The target is a nucleotide-diphospho-sugar transferase domain-containing protein from Paenibacillus, with the sequence: MVFMVSYATARFYKSQKKLRRSALQYGVDQVIPIRDKDLASTSFYEKNKKILQQPRGGGYWLWKPYIIFKAMSKAKENDMIIYSDSGMEVIRPLDPLIDICKRQGGIMLFRAHNLLNKAWTKRDCFALMKCDSEDYWNAEQLMGSFCLFMNNQKNKAFVKEWLTYCLDERILTDIANQCGLNNFPEFKDHRHDQSVLSLLAVKHKIEVYRAPCQHGDRYKIQKFRHAGECSSYAAKPYKNSPYGTLLNHHRKKD

The starting design is a 90-residue minibinder: MSEAKEIVKKTLKRIKEKGIKLKGALEVISHFYYEVMGTLPNKKYDKEELAEKSEERAKNYSDEELREIFKVLREVMIEMGFGEKLEEMK

Computed backbone of the complex, before any changes:
Amino acid sequence: MVFMVSYATARFYKSQKKLRRSALQYGVDQVIPIRDKDLASTSFYEKNKKILQQPRGGGYWLWKPYIIFKAMSKAKENDMIIYSDSGMEVIRPLDPLIDICKRQGGIMLFRAHNLLNKAWTKRDCFALMKCDSEDYWNAEQLMGSFCLFMNNQKNKAFVKEWLTYCLDERILTDIANQCGLNNFPEFKDHRHDQSVLSLLAVKHKIEVYRAPCQHGDRYKIQKFRHAGECSSYAAKPYKNSPYGTLLNHHRKKD
Amino acid sequence: MSEAKEIVKKTLKRIKEKGIKLKGALEVISHFYYEVMGTLPNKKYDKEELAEKSEERAKNYSDEELREIFKVLREVMIEMGFGEKLEEMK
């Protein structure tokens, strides 16, 4: 079965319902819509109030690896777990992504495009994850907004590792670096859960794919007109990502 | 009867036979039909109005019911010769 997990605060409840309808239309069997009030009633929330009560990202996005891991823990072996931000709408069948994910080890992660880790990852995150070397600094960020996991022991362990690192406020949050090293001169902001995911993908040598939303359009293999426009691609299309634009990343609030 | 209206009518009939309430089903299936075919199945709503009504009506259905509604529409479209249009979306 294919499940989709999402999370919404009140400003995104309407968008979460639009995501639900569009997901069920285009290849998702069931949705798991988590709301801020649903999270607030859990023992996980009580144990992690120090982080989860902070306003940025509804607790620095700590809830994200948790809700994904929880969904995987309830699912059967070989079920597909898809996480999507509630600011997404599915606009075409997800079959191409599901099929690639199954063939390629059951984890499908997407490039955020043109965001280097050294500019978007706090130094504590690199240092405390033991990912403080050139291969990690020079890799690009992944989308924290959409990902696929086939449910098995290996992939559950990956998401558990993501959650475990996110539980460390020195890694996850905006507190000052405690590792004794400064951020790189290029540093602009920390991407929190996304930065952790991005380093784990390098650590585990996870193949990364073109964003399946409009932000990935300029990296398609071929030019085509969409809505009457001809787009020119940047120099290096993703050969592993032959799919079209399957998501609309609108971020519309209520 | 146009082919759009026939597809919608057959879909509603099958949904009813499966015990799924028809309250709001018309807008849900009409919106999906529009997304596949690029044409509106009737003139009651423009494309933006239909999309909004479809979202409102979809709230009336469980995930299982809504998935079944979409499955039935795809089946009817295949039987009526529009299977290639559905494959073009993939």

The site centres on a target helix, where K17, K18, R20 and R21 form a positively charged patch and L24, Q25 and Y26 offer surface for packing. Target D29, V31, P93 and D95 lie nearby. All structures and binding outcomes described here come from computational prediction, not measurement. Each round applies one or more swaps to the working design, the best binder so far.

## Round 1: positions 59, 70 and 89

Predicted binding after K59->E, F70->W and M89->E is far worse than that of the starting design. Originally, binder K59 lies against target K17, binder F70 against target R21, L24 and Q25, and binder M89 against target Y26 and P93. The variant cannot be placed reliably on the target, and this round alone cannot assign the loss to any one swap.

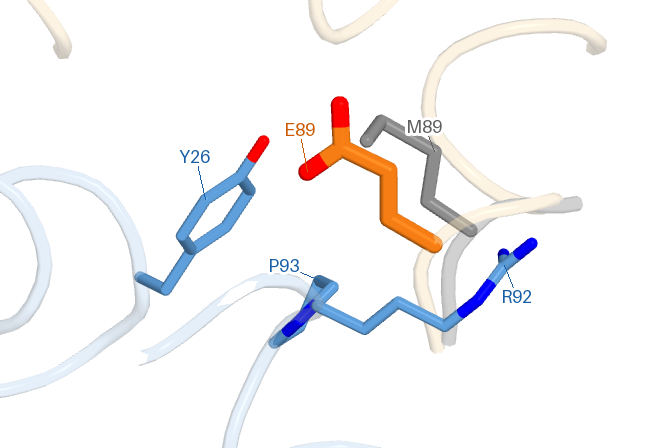
Binder M89->E is overlaid on the earlier pose near target Y26, R92 and P93, with the old side chain gray, the new one orange and target residues blue. Throughout, dashed lines are the polar contacts of just the one model drawn; the text goes by what most predictions agree on, which may be fewer bonds.

## Round 2: position 55

In the E55->L variant, the binder's modelled hold on the target is far weaker. Binder E55, in helix 3, touches target K18 and forms a salt bridge with target R21. Leucine cannot pair with a charge, but without a dependable model of the complex it is unclear whether charge or shape is at fault.

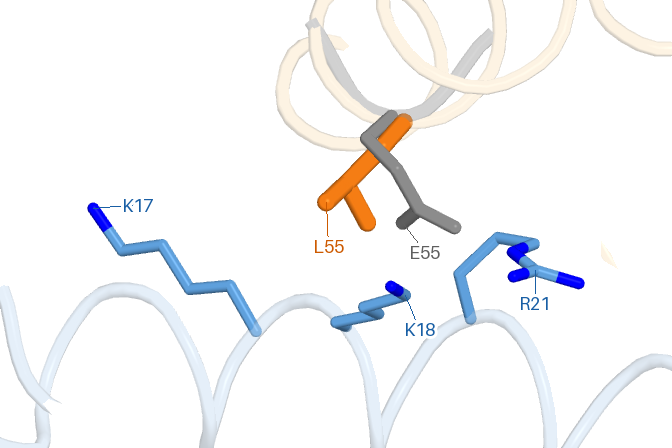
Binder E55->L is overlaid on the earlier pose near target K17, K18 and R21.

## Round 3: position 89

If we introduce M89->Y, the prediction is much looser binding. The flexible methionine in binder helix 5 rests against target Y26 and P93. A rigid aromatic ring may be too bulky there, though no clear binding arrangement emerges to confirm this.

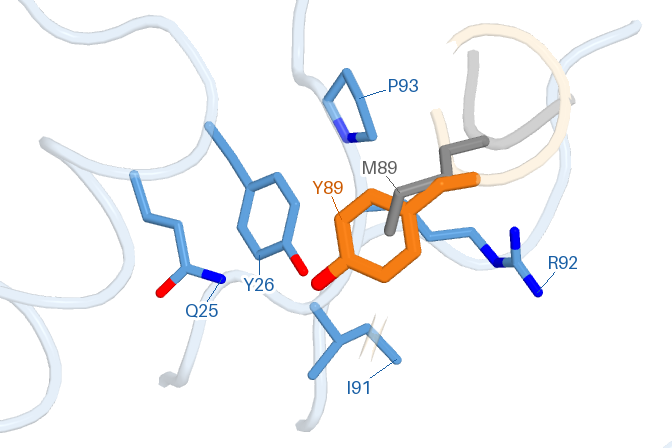
Binder M89->Y is overlaid on the earlier pose near target Y26, R92 and P93.

## Round 4: position 90

Given K90->R, the variant is expected to fall far short of the working design. Binder K90 touches target P93 and pairs with target D95. Arginine keeps the positive charge, yet the variant's placement becomes uncertain, a result the contacts do not explain.

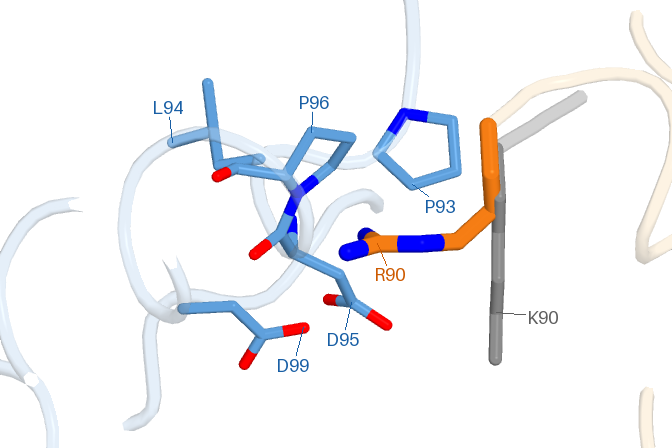
Binder K90->R is overlaid on the earlier pose near target P93 and D95.

## Round 5: positions 35, 66 and 70

Computed binding after E35->D, L66->K and F70->L is far worse than that of the working design. Binder E35 hydrogen-bonds to target Q25 and Y26, while binder L66 and F70 cover target R21 and L24. No reliable complex results. Lysine would bring positive charge close to target R21, and leucine offers less surface than phenylalanine, but the effects cannot be separated. The starting sequence remains the working design.

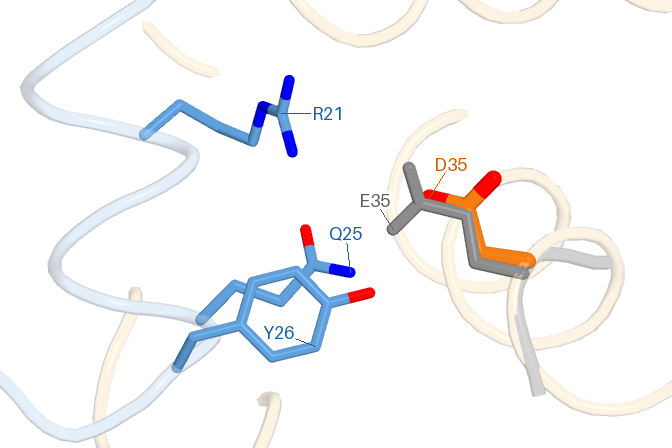
Binder E35->D is overlaid on the earlier pose near target R21, Q25 and Y26.

## Round 6: position 59

With K59->E alone, the binder's predicted hold is stronger. The old lysine in helix 3 sits beside target K17, placing like charges together. Glutamate keeps the packing and replaces the repulsion with a salt bridge, which probably explains the gain. Binder D63 also picks up contact with target Q30. The swap is carried forward, and it suggests that the trouble in round 1 lies with the other swaps.

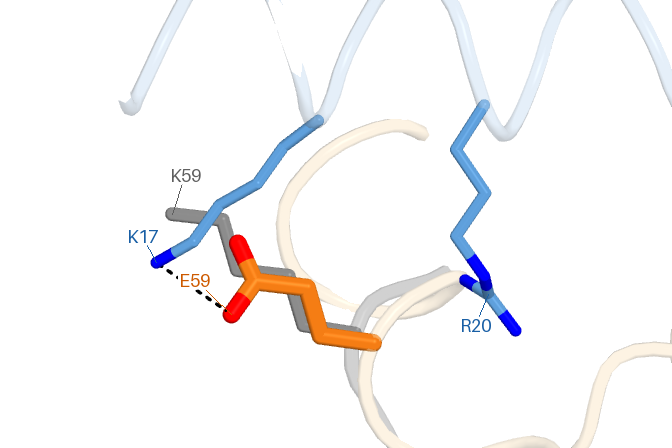
Binder K59->E is shown with target K17 and R20.

## Round 7: position 58

Introducing A58->S gives looser binding in the model. Binder A58, in helix 3, lies against target R21 and makes a backbone hydrogen bond to target R20. Serine keeps both interactions, so the contacts do not account for the decline. Its hydroxyl may simply lack a partner. Alanine stays.

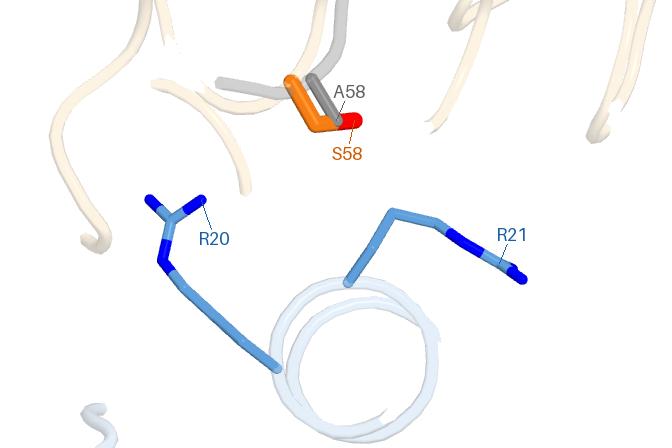
Binder A58->S is shown with target R20 and R21.

## Round 8: positions 58, 74 and 89

Given A58->E, R74->K and M89->E, binding is expected to fall well below that of the working design. Binder E58 adds a salt bridge to target R21, and binder K74 retains arginine's hydrogen bond to the target Q25 backbone. Binder E89 touches target R92 but loses methionine's backbone bond to it and its packing against target Y26.

Elsewhere, binder K90 gains contacts with target E89 and I91, while binder F32 and E35 let go of target Y26, and binder E55 of target K18. The new salt bridges may not repay the losses around Y26. None of these swaps is kept.

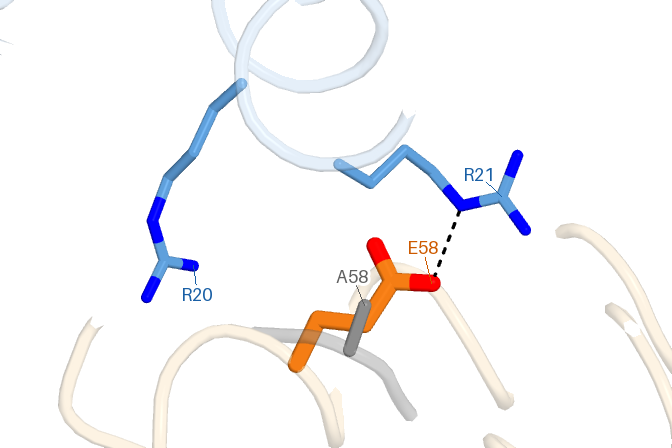
Binder A58->E is shown with target R20 and R21.

## Round 9: position 74

Predicted binding after R74->L is far worse than that of the working design. Binder R74 reaches from helix 4 to hydrogen-bond with the backbone of target Q25. Leucine's side chain cannot donate that bond, a plausible reason why the variant finds no convincing position on the target.

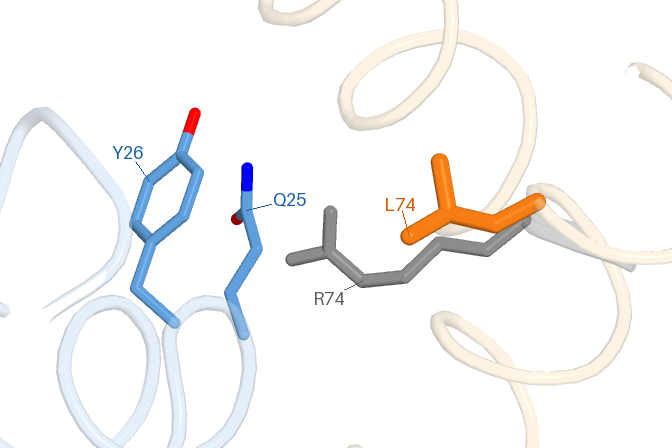
Binder R74->L is overlaid on the earlier pose near target Q25 and Y26.

## Round 10: position 55

In the E55->V variant, the computed hold on the target is stronger. Valine gives up the salt bridge to target R21, removes a negative charge near target E89, and lies against target K17 and K18. Target R21 now hydrogen-bonds to binder H31 and the backbone of binder V28. These gains apparently outweigh the lost links from binder E35 to target Y26 and binder L66 to target R21, and the salt bridge from binder E59 to target K17.

Leucine also removes the charge in round 2, so neutrality alone is not enough. Valine's compact shape may fit better, although K59->E is now present too. E55->V joins the working design.

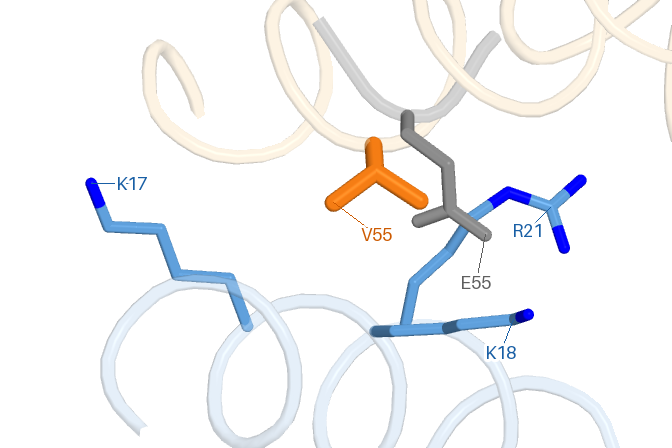
Binder E55->V is shown with target K17, K18 and R21.

## Round 11: position 62

If we introduce S62->D, we see much looser predicted binding. Binder S62, in a loop, only grazes target R20. An acid might seem suited to that neighbour, but the variant yields no trustworthy complex, and so slight a contact does not explain why.

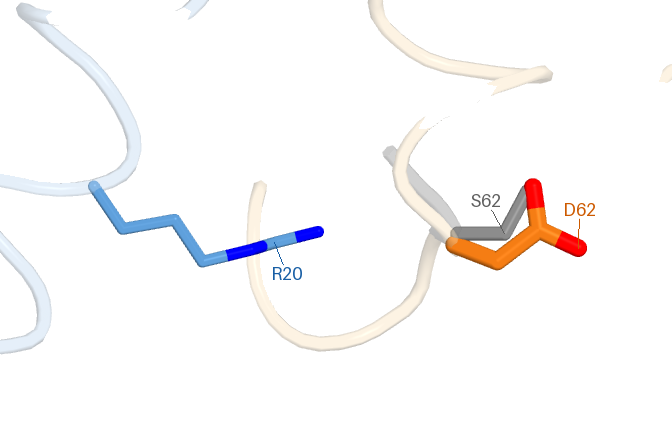
Binder S62->D is overlaid on the earlier pose near target R20.

## Round 12: position 54

Given S54->Y, the variant is expected to bind far less well than the working design. Binder S54, in helix 3, touches and hydrogen-bonds to target R21. Tyrosine keeps only the packing, and R21 also loses its bonds to binder V28 and H31. The large ring probably disrupts this polar network, and a new contact between binder K90 and target P93 does not compensate. Serine stays.

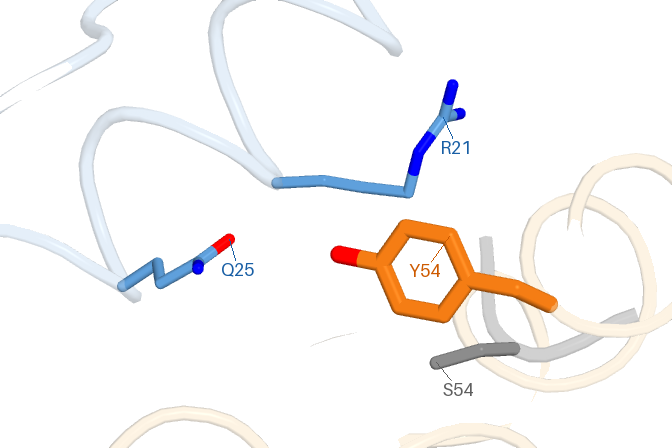
Binder S54->Y is shown with target R21 and Q25.

## Round 13: position 35

Modelled binding after E35->D alone is better than that of the working design. Binder E35, in helix 2, pairs with target R21 and hydrogen-bonds to target Q25, but sits near the like-charged target E89. The shorter aspartate keeps only the Q25 bond. Relief of the repulsion may be worth more than the salt bridge. The swap is carried forward.

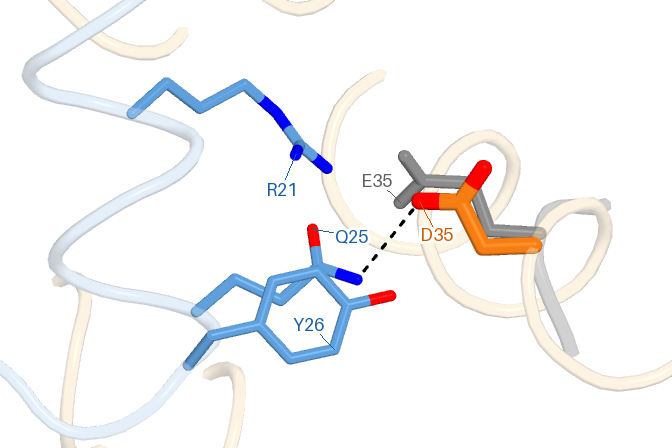
Binder E35->D is shown with target R21, Q25 and Y26.

## Round 14: positions 46, 57 and 89

With D46->T, R57->G and M89->L, the binder's predicted hold is stronger. Binder positions 46 and 57 make no lasting contact with the target before or after. At position 89, methionine rests on target Y26, whereas leucine meets target P93 and makes a backbone hydrogen bond to target R92. Binder F32 and D35 regain contact with target Y26, while target R21 loses its bond to binder V28 and its packing with binder S54.

Leucine plausibly suits the nonpolar proline ring, but no variant isolates its contribution. All three swaps are kept.

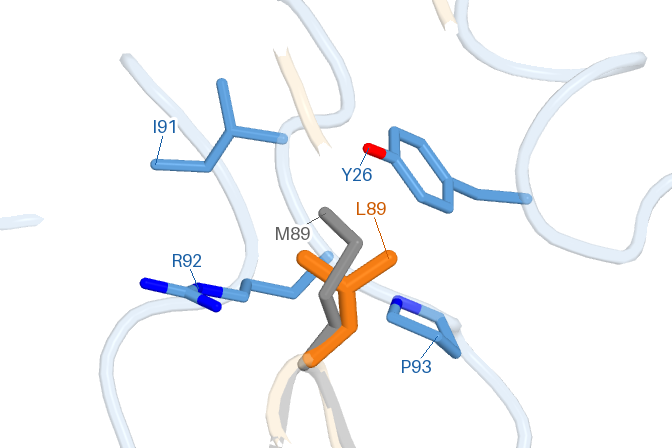
Binder M89->L is shown with target Y26, I91, R92 and P93.

## Round 15: position 63

If we introduce D63->Q, computed binding is much looser. Binder D63, in helix 4, forms a salt bridge with target R20, hydrogen-bonds to the target V31 backbone and touches target L24 and Q30. The variant cannot be positioned with confidence, perhaps because glutamine is both neutral and longer. Aspartate stays.

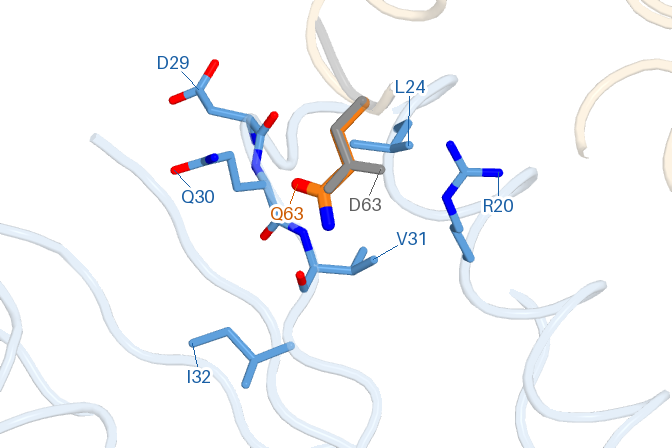
Binder D63->Q is overlaid on the earlier pose near target R20, L24, Q30 and V31.

The best design overall comes from round 14. It carries E35->D, D46->T, E55->V, R57->G, K59->E and M89->L, and is predicted to bind far better than the start.

Its sequence is: MSEAKEIVKKTLKRIKEKGIKLKGALEVISHFYYDVMGTLPNKKYTKEELAEKSVEGAENYSDEELREIFKVLREVMIEMGFGEKLEELK

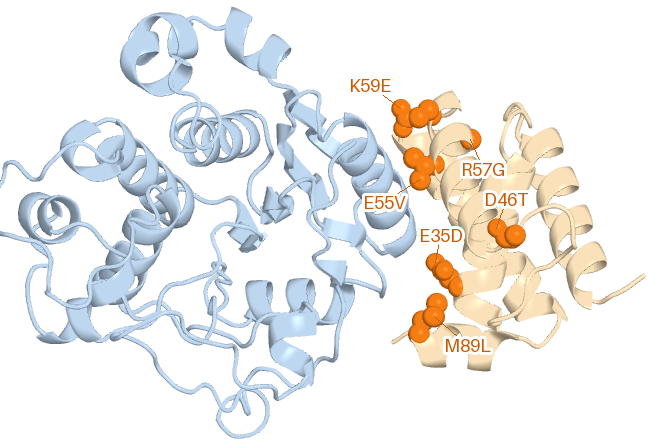
The final complex shows the target in pale blue, the binder in pale orange and the side chains that differ from the start as orange spheres.

At the target's basic patch, the predictions favor acids at binder positions 59 and 63, both of which finally pair with target R20, and a compact valine at 55 against target K17 and K18. Around target R21, they favor hydrogen bonds from binder H31 and S54, with a small alanine at 58.

Farther along, they favor nonpolar binder F32, L66 and F70 over target L24, Q25 and Y26, and a short acid at binder position 35. Binder R67 pairs with target D29, and binder L89 supplies aliphatic packing against target P93. Binder S62, R74 and K90 are best retained on this evidence.

The predictions disfavor tyrosine at binder positions 54 and 89, leucine at 55 and 74, serine at 58 and glutamine at 63, though leucine at 55 is tried only in the starting design. Even against this basic site, they reward added negative charge only where it is well placed.